The target is Immunity protein 10 of polymorphic toxin system, from Saccharothrix.

Target sequence: MVEVTARYFRFVEDEDDEVLEAGFAETEDGTGFVLLIQRSLYEPEEQEVRLGMDTYCLVSGGQSIYGGLRRAIRLDQGLDLTLSSEAAELLELPVDLQVRLDGQVAAAAEVLDALPRIVMWGREEERPELLGFDDGRSQDRPT

Starting binder sequence: MEITMKDLREIYKEVEDGGISKSELRELYEEFKEYVEKGNSLNSSDARVLLSFEKIVIDIMKQ

Folding the sequences together gives this model.
């Protein structure tokens, strides 16, 4: 199990570019660990669905992949992620990644609160299991 | 040179309508790729757009 540290957090809802983004970074200038998770704010067109762009996109280290998040566990000071083997290999991250949250609590909470809205969108087979993001641990999440 | 996902949808339609040739599409993709590769690492939207642009180019070149 590999641990990384995130100190900077950003949630962006950009109506002009039609994107939602959750961002985690170790440093302000983007050196070290970075993970961005993005989705569209528009209904994907037929060609986008055919090309597999109807899901969130993971971005890290200048590489990106549509889908690939299998599980996210929200903890008090952490976020545990499980990636598909393909996503982990492409992004050069471990399949099981522990993100230690060591920054502004309110900013971290804002990003984590938005994460389900980003990753539970689009193709069902790419939607991760989410634990600790609501008041229960039920798979019948209302959000 | 900045390209958004909205721009990619328009570019795709232009190729379908014959307004952009396959050669022009490839040239535009290579210019954007160079732009992204020269950009800073904090321009995260460009990484997703570049991936999406590549998928579109490959799709169109197969046809």
């Amino acid at each position: 199990m590999v641990e990384v540290t995130a100190r900077y957090f950003r949630f962006v809802e950009d109506e002009d570019d039609e994107v939602l983004e959750a961002g985690f970074a170790e440093t302000e200038d983007g050196t070290g660990f970075v993970l961005l998770i993005q989705r569209s704010l528009y209904e994907p067109e037929e060609q986008e669905v055919r090309l597999g762009m109807d899901t969130y996109c993971l971005v890290s280290g200048g590489q990106s992949i549509y889908g690939g998040l299998r599980r996210a566990i929200r903890l008090d000071q952490g976020l545990d992620l499980t990636l598909s083997s393909e996503a982990a290999e492409l992004l050069e991250l471990p399949v099981d990644l522990q993100v230690r949250l060591d920054g502004q609590v309110a900013a971290a909470a804002e990003v984590l609160d938005a994460l389900p809205r980003i990753v539970m969108w689009g193709r069902e087979e790419e939607r991760p299991e989410l634990l600790g993001f609501d008041d229960g641990r039920s798979q019948d999440r209302p959000t | 040179m900045e390209i958004t996902m909205k721009d990619l949808r328009e570019i795709y339609k232009e190729v379908e309508d014959g307004g952009i040739s396959k050669s022009e599409l490839r040239e535009l993709y290579e210019e954007f790729k160079e732009y992204v590769e020269k950009g800073n690492s904090l321009n995260s939207s460009d990484a997703r757009v570049l991936l999406s642009f590549e998928k579109i180019v490959i799709d169109i070149m197969k046809q």

Every structure here is a computed model, and each outcome is a prediction drawn from how convincing the modelled interface looked, not a laboratory measurement.

## Variant 1: Ser52→Leu/Ile56→Gly/Asp59→Glu

All three edits fell on the binder's helix 3. Ser52 hydrogen-bonded to the target's Tyr66, Ile56 only grazed the target's Leu51, and Asp59 paired with the target's Arg50 while resting against Leu51. Together the edits are predicted to be strongly damaging, and the starting design remained the running best. The model gave no trustworthy placement for the variant, so its new contacts can't be read. One likely factor is that leucine cannot make the hydrogen bond Ser52 made.

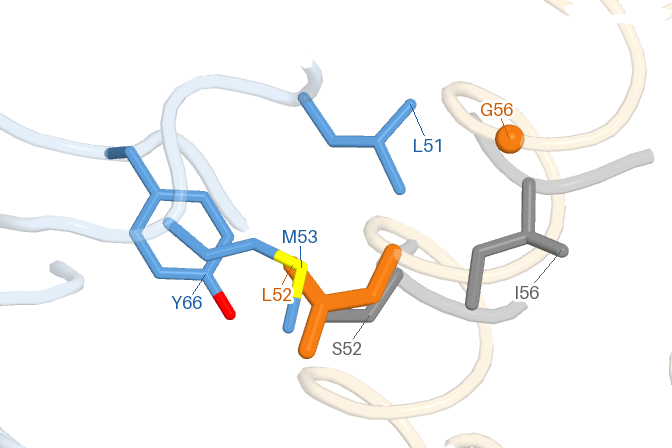
Close-up of Ser52→Leu and Ile56→Gly, with old side chains gray, new ones orange and the target's Leu51, Met53 and Tyr66 blue. Throughout, dashed lines are the polar contacts of just the one model drawn; the discussion ignores those that don't recur across predictions.

## Variant 2: Arg9→Tyr/Lys13→Ala/Arg48→Leu

Arg9, on helix 1, formed salt bridges with the target's Glu18 and Glu45 and lay against Tyr42 and Glu48. Lys13, one turn along, also paired with Glu45. On helix 3, Arg48 packed on the target's Gln38 and Cys57 and hydrogen-bonded to Ser40 and Tyr66. With all three replaced, predicted affinity was much lower, and the running best stood. Again the binder could not be placed reliably. The variant removed three positive charges from a binder facing several target glutamates, which probably hurt, though no single edit can be blamed.

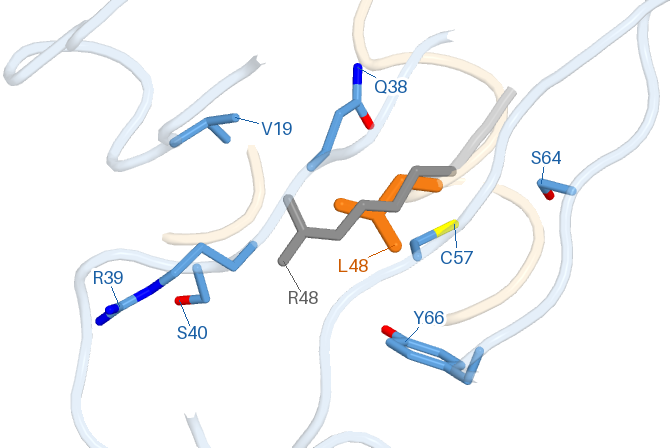
Close-up of Arg48→Leu, with the target's Val19, Gln38, Arg39, Ser40, Cys57, Ser64 and Tyr66.

## Variant 3: Ser44→Thr/Ser52→Thr

Ser44, in the loop before helix 3, packed on the target's Leu36. Ser52 held its hydrogen bond to Tyr66. Each edit added just one methyl group and kept the hydroxyl, yet the pair ranked far lower than the running best, which was kept. With no dependable pose to inspect, the contacts do not explain the result. Extra bulk in a tight spot is possible, but unproven.

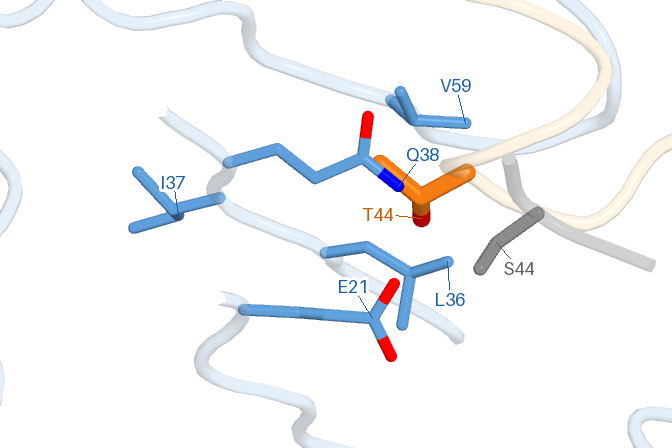
Close-up of Ser44→Thr, the variant laid onto the earlier design's pose, with the target's Glu21, Leu36, Ile37, Gln38 and Val59.

## Variant 4: Leu42→Ile/Asn43→Phe/Ala47→Tyr

Leu42 and Asn43 sat in the same loop: the first packed on the target's Asp29, while the second had no lasting contact. Ala47, early in helix 3, offered only a backbone hydrogen bond to the target's Ser64. Predicted binding was improved, and all three edits were carried forward. Ile42 now packed on Ala25, Glu28 and Gly30, and Phe43 on Arg10, Gly23, Phe24 and Ala25. Tyr47 kept the backbone bond and added packing on Val59 and Gly62. The larger side chains at 43 and 47 likely covered more of the target's surface, but the edits were not separated.

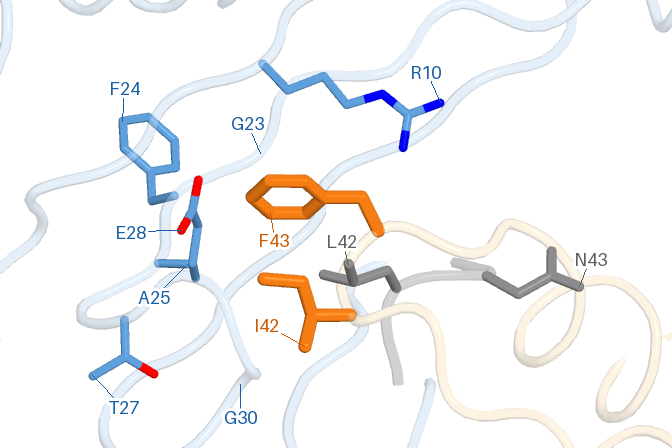
Close-up of Asn43→Phe and Leu42→Ile, the old binder laid onto the new pose, with the target's Arg10, Gly23, Phe24, Ala25, Thr27, Glu28 and Gly30.

## Variant 5: Tyr47→Ile/Leu51→Gln/Ser52→Phe

These edits changed three helix 3 residues facing the target: Tyr47, against Val59 and Gly62; Leu51, packed on Ser64, Ile65 and Tyr66; and Ser52, bonded to Tyr66. The combination is predicted to be very harmful, and the running best was unchanged. Ile47 still packed on Val59 and Gly62, but the backbone bond to Ser64 was gone. Gln51 hydrogen-bonded to Ser64 yet lost Ile65, and Phe52 moved onto Glu48, Leu51 and Met53 without the bond to Tyr66. Putting a polar side chain in place of a greasy one at 51 may have contributed.

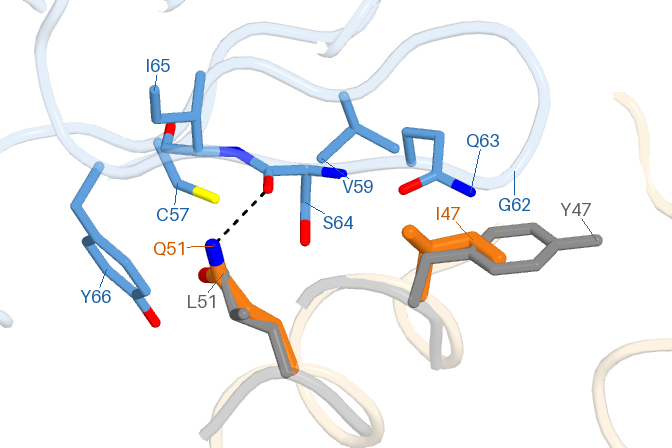
Close-up of Leu51→Gln and Tyr47→Ile, with the target's Cys57, Val59, Gly62, Gln63, Ser64, Ile65 and Tyr66.

## Variant 6: Ser41→Glu/Ser45→Asn

Ser41, in the loop, touched nothing on the target, and Ser45, at the start of helix 3, only brushed Gln38. This pair ranked higher than the running best and replaced it, so Glu41 and Asn45 were carried forward. Glu41 still made no contact, whereas Asn45 hydrogen-bonded to Gln38. Arg9 also shifted partners, gaining Glu18 and Tyr42 and losing Glu48. The longer amide side chain at 45 offers the more visible explanation, although the two edits came together.

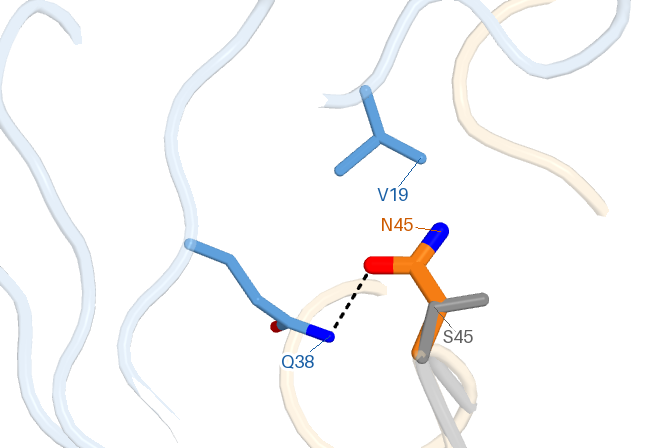
Close-up of Ser45→Asn, with the target's Val19 and Gln38.

## Variant 7: Lys13→Arg/Gly19→Glu/Gly39→Ser

In the running best, Lys13 on helix 1 had only a marginal contact with the target's Glu45, and the loop glycines 19 and 39 had none. The three edits are predicted to be tolerated: the variant ranked level with the running best, which was retained. None of the new side chains gained a steady target contact. Lysine to arginine also keeps the positive charge, so a neutral result is unsurprising.

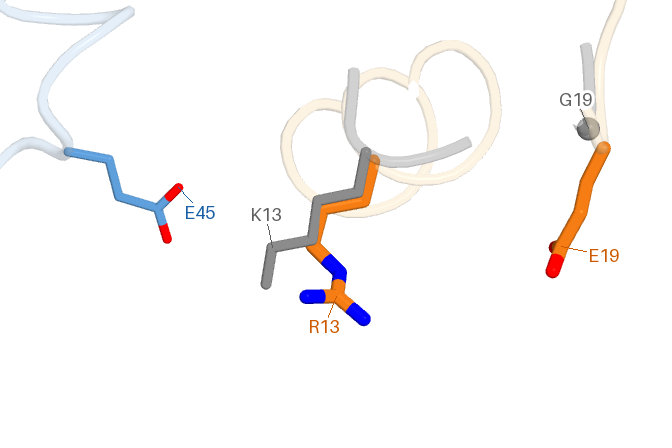
Close-up of Lys13→Arg and Gly19→Glu, with the target's Glu45.

## Variant 8: Lys6→Ser/Glu41→Ser/Ile56→Ser

Lys6, on helix 1, lightly touched the target's Glu18; Glu41 touched nothing; and Ile56, on helix 3, packed on Met53. Predicted binding was reduced, and the running best held its place. Ser6 kept the same light touch and Ser41 remained free of the target, but Ser56 barely reached Leu51 and Met53. Losing a greasy side chain beside Met53 is a plausible cause, with the lost charge at Lys6 another.

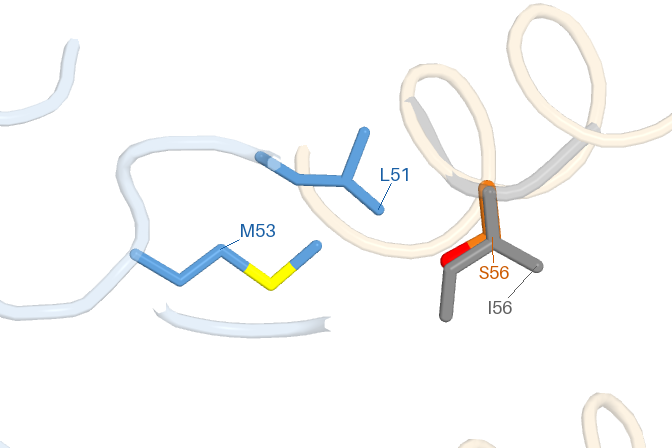
Close-up of Ile56→Ser, with the target's Leu51 and Met53.

## Variant 9: Asp46→Ser/Tyr47→Glu/Lys55→Leu

Here helix 3 changed at Asp46, which had no target contact; at Tyr47, which packed on Val59 and Gly62; and at Lys55, which lay on Met53 and Tyr66. Predicted affinity was essentially unchanged, so nothing was carried forward. Glu47 and Leu55 reproduced the contacts of the residues they replaced, including the backbone bond from position 47 to Ser64. That continuity probably explains the even result.

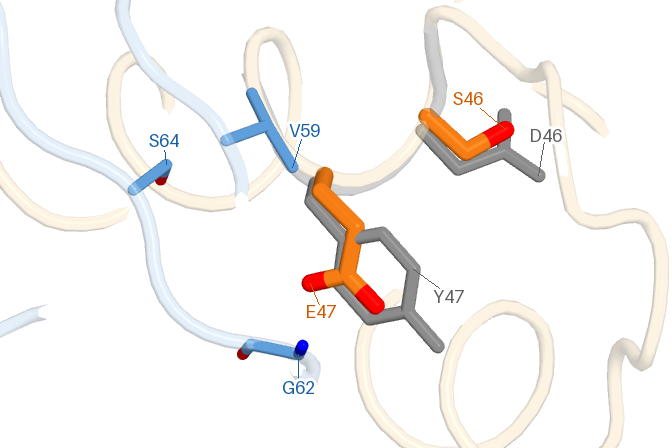
Close-up of Tyr47→Glu and Asp46→Ser, with the target's Val59, Gly62 and Ser64.

## Variant 10: Ile56→Leu/Asp59→Asn

Ile56 packed on the target's Met53, and Asp59, one turn further along helix 3, paired with Arg50 and rested on Leu51. The two edits are predicted to be harmful, and the running best stayed put. Leu56 lost Met53 and only skimmed Leu51. Asn59 kept its packing on Leu51, but without a negative charge it could not form the salt bridge with Arg50. Either loss might matter; the variant does not separate them.

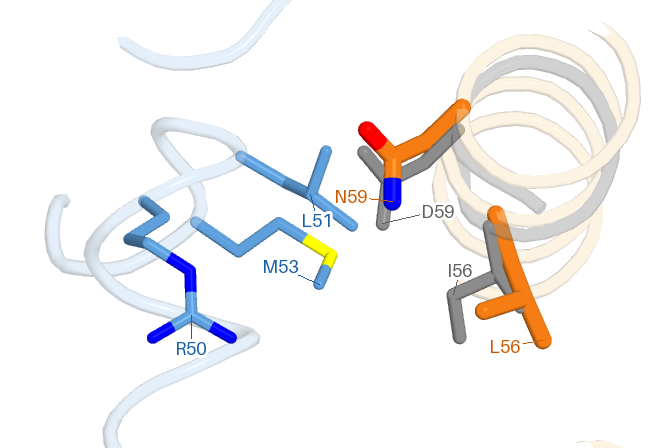
Close-up of Asp59→Asn and Ile56→Leu, with the target's Arg50, Leu51 and Met53.

## Variant 11: Glu2→Lys/Tyr47→Arg/Lys55→Leu

Glu2, near the binder's start, sat close to the target's Asp17, where like charges repel. Tyr47 packed on Val59 and Gly62, and Lys55 on Met53 and Tyr66. This combination is predicted to be advantageous: it became the running best, and all three edits were carried forward. Lys2 now formed a salt bridge with Asp17. Arg47 kept the earlier contacts and added a hydrogen bond to the backbone of Gly62, while Leu55 packed where Lys55 had. The charge reversal at position 2 is an attractive explanation, but the edits were never tested apart.

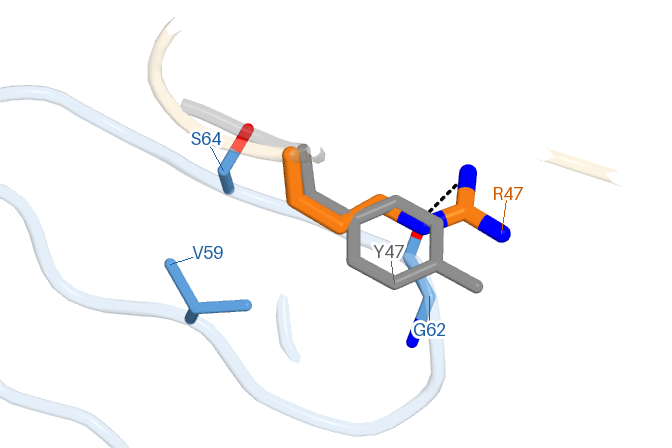
Close-up of Tyr47→Arg, with the target's Val59, Gly62 and Ser64.

## Variant 12: Arg9→Ala/Arg48→Lys/Leu51→Ile

By now Arg9 paired with the target's Glu18, Glu45 and Glu48 and hydrogen-bonded to Tyr42. Arg48 packed on Gln38, Cys57 and Tyr66, and Leu51 on Ser64, Ile65 and Tyr66. The variant ranked far lower, leaving the running best in place. Ala9 had no steady contact at all. Lys48 held its neighbors and bonded to Ser40 and Tyr66, while Ile51 lost only Ile65. The missing charge at position 9 is therefore the likeliest culprit, though not an isolated one.

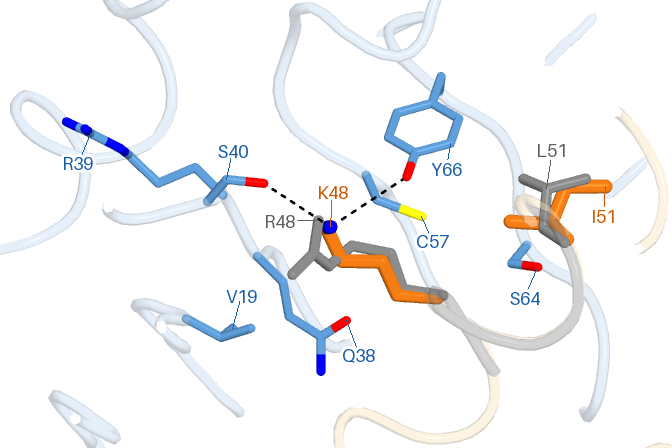
Close-up of Arg48→Lys and Leu51→Ile, with the target's Val19, Gln38, Arg39, Ser40, Cys57, Ser64 and Tyr66.

## Variant 13: Thr4→Lys/Arg9→His/Phe43→Asn

Thr4 lightly touched the target's Asp16 and Asp17, Arg9 held its three glutamates, and Phe43 packed on Arg10, Gly23, Phe24, Ala25 and Leu36. Predicted affinity was much lower, and the running best was kept. Lys4 made no more contact than Thr4. His9 still packed on Tyr42, Glu45 and Glu48 but formed no salt bridges, and Asn43 barely reached the target. Weaker charge pairing and a smaller, polar side chain at 43 could each have contributed.

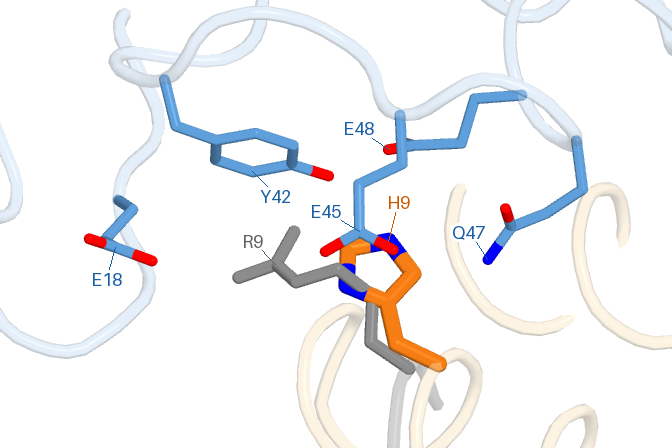
Close-up of Arg9→His, with the target's Glu18, Tyr42, Glu45, Gln47 and Glu48.

## Variant 14: Asp17→Ser/Leu25→Ala/Asp59→Tyr

The binder's own Asp17, on helix 1, and Leu25, on helix 2, made no target contact; Asp59 paired with Arg50 and packed on Leu51. The edits are predicted to be harmless, with no gain to displace the running best. Tyr59 gave up the salt bridge but packed on both Arg50 and Leu51. The broad aromatic side chain may have made up for the lost charge.

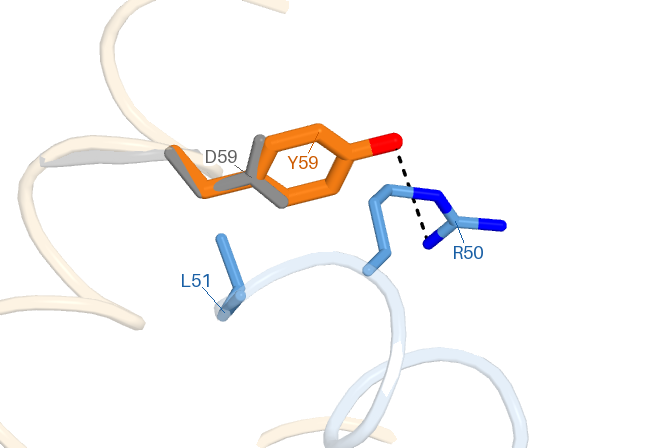
Close-up of Asp59→Tyr, with the target's Arg50 and Leu51.

## Variant 15: Ile3→Leu/Glu14→Lys/Asp59→Tyr

Asp59→Tyr appeared again, this time beside Ile3→Leu in the opening loop and Glu14→Lys on helix 1, two positions away from the target. Predicted binding was once more about the same, and the running best remained. Tyr59 packed on Arg50 and Leu51 as before, which again suggests that aromatic packing can stand in for the salt bridge. Arg9 lost its pairing with Glu48 here without a visible penalty.

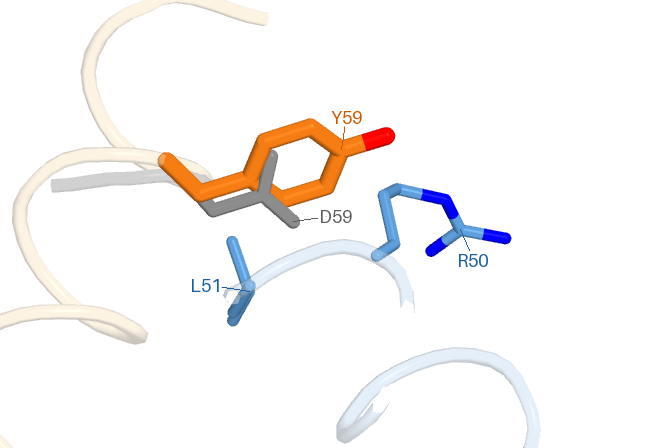
Close-up of Asp59→Tyr in this variant, with the target's Arg50 and Leu51.

## Variant 16: Arg9→Lys/Arg48→Lys/Leu55→Glu

Two arginines became lysines, keeping their charge, and Leu55, packed on Met53 and Tyr66, became an acid. The result is predicted to be severely damaging, and the running best survived. Lys9 paired only with Glu45, losing Glu18, Glu48 and the bond to Tyr42. Lys48 dropped its packing on Tyr66, and Glu55 barely touched Leu51 and Met53. A charged acid is a poor match for Met53, but the weakened contacts at position 9 may weigh as much.

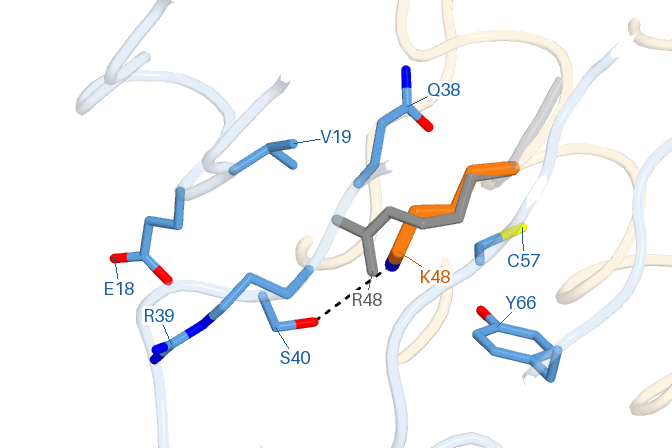
Close-up of Arg48→Lys, with the target's Glu18, Val19, Gln38, Arg39, Ser40, Cys57 and Tyr66.

## Variant 17: Phe43→Asp/Asn45→Met/Arg48→Tyr

Phe43 covered the target's Gly23, Phe24, Ala25 and Leu36. Asn45 hydrogen-bonded to the backbone of Asp17 and packed on Val19, and Arg48 lay across Gln38, Cys57 and Tyr66. Replacing all three is predicted to be highly damaging, so the running best carried on. No reliable pose emerged, and the contacts cannot assign blame. An acid in place of Phe43, beside such nonpolar neighbors, is one reasonable suspect.

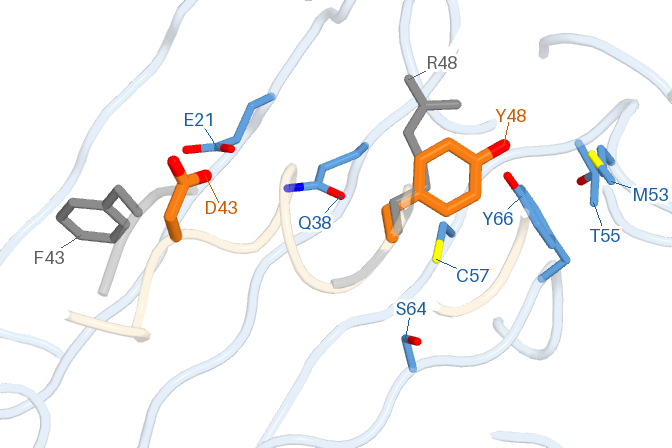
Close-up of Arg48→Tyr and Phe43→Asp, the variant laid onto the earlier design's pose, with the target's Glu21, Gln38, Met53, Thr55, Cys57, Ser64 and Tyr66.

## Variant 18: Arg9→Gln/Arg48→Trp

This variant gave up Arg9's salt bridges to Glu18, Glu45 and Glu48, and also replaced Arg48, which packed on Gln38, Cys57 and Tyr66. It is predicted to be tolerated, ranking about even with the running best, which was not replaced. Gln9 kept Tyr42 and a hydrogen bond to Glu48. Trp48 spread over Val19, Gln38, Arg39, Ser40, Cys57 and Tyr66, and hydrogen-bonded to Tyr66. The large aromatic surface at 48 may have offset the lost charge at 9.

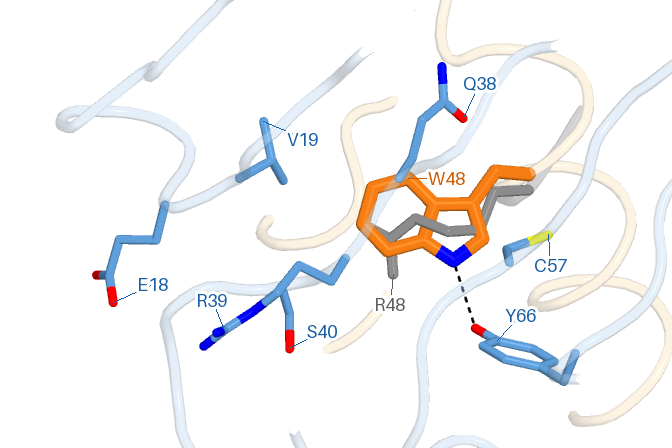
Close-up of Arg48→Trp, with the target's Glu18, Val19, Gln38, Arg39, Ser40, Cys57 and Tyr66.

## Variant 19: Ile42→Gln/Phe43→Asn/Asn45→Ile

Ile42 packed on the target's Glu28, Asp29, Gly30 and Val34, next to Phe43 on its own nonpolar patch; Asn45 bonded to the backbone of Asp17. Predicted binding was reduced, and the running best was retained. Gln42 and Asn43 both lost steady contact with the target. Ile45 still packed on Asp17 and Val19 but could not make the side-chain hydrogen bond. Swapping two greasy loop residues for polar ones probably cost the most.

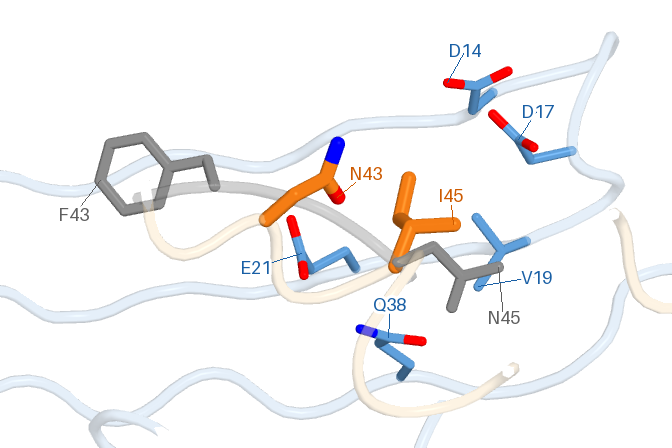
Close-up of Phe43→Asn and Asn45→Ile, the old binder laid onto the new pose, with the target's Asp14, Asp17, Val19, Glu21 and Gln38.

## The best design

The best design overall was variant 11, which combined Glu2→Lys, Ser41→Glu, Leu42→Ile, Asn43→Phe, Ser45→Asn, Ala47→Arg and Lys55→Leu. It is predicted to rank far above the starting design, with a confidently modelled interface.

Final binder sequence: MKITMKDLREIYKEVEDGGISKSELRELYEEFKEYVEKGNEIFSNDRRVLLSFELIVIDIMKQ

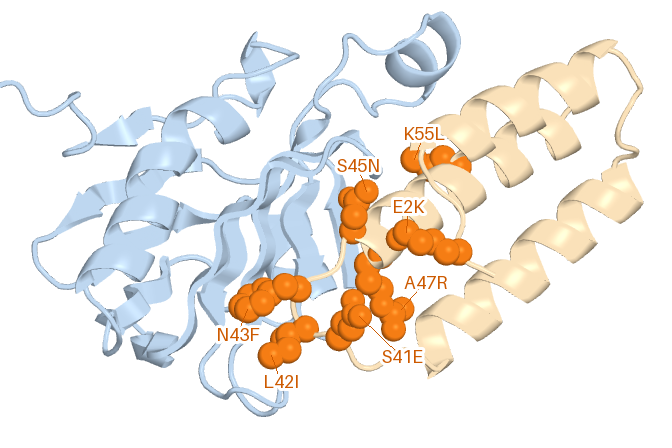
The whole final complex, target pale blue and binder pale orange, with the side chains that differ from the start as orange spheres.

## What this target wants from a binder

The predictions favor positive charge facing the target's acidic residues. Arg9 meets Glu18, Glu45 and Glu48, and variants with Tyr, Ala, His or Lys there all fell sharply, though always alongside other edits. Gln9 was tolerated only in the company of Trp48. Lys2 suits Asp17, where an acid would be repelled.

The loop at 42 and 43 favors greasy side chains, Ile and Phe, over polar or acidic ones. On helix 3, Asn45 can hydrogen-bond, and position 48 suits Arg or, on one result, Trp. Leu51 and Ser52 are best left alone: every variant that changed either fell far, even when Ser52 became Thr, although none isolated the position.

Position 47 is more forgiving, accepting Tyr, Glu or Arg. Position 55 accepts Lys or Leu, but an acid there is suspect. Ile56 appears better than Ser or Leu for reaching Met53. At 59, Asp or Tyr looks suitable, while Asn is doubtful. Edits at positions without target contact mostly changed little, so the predictions favor spending design effort on the contacting face.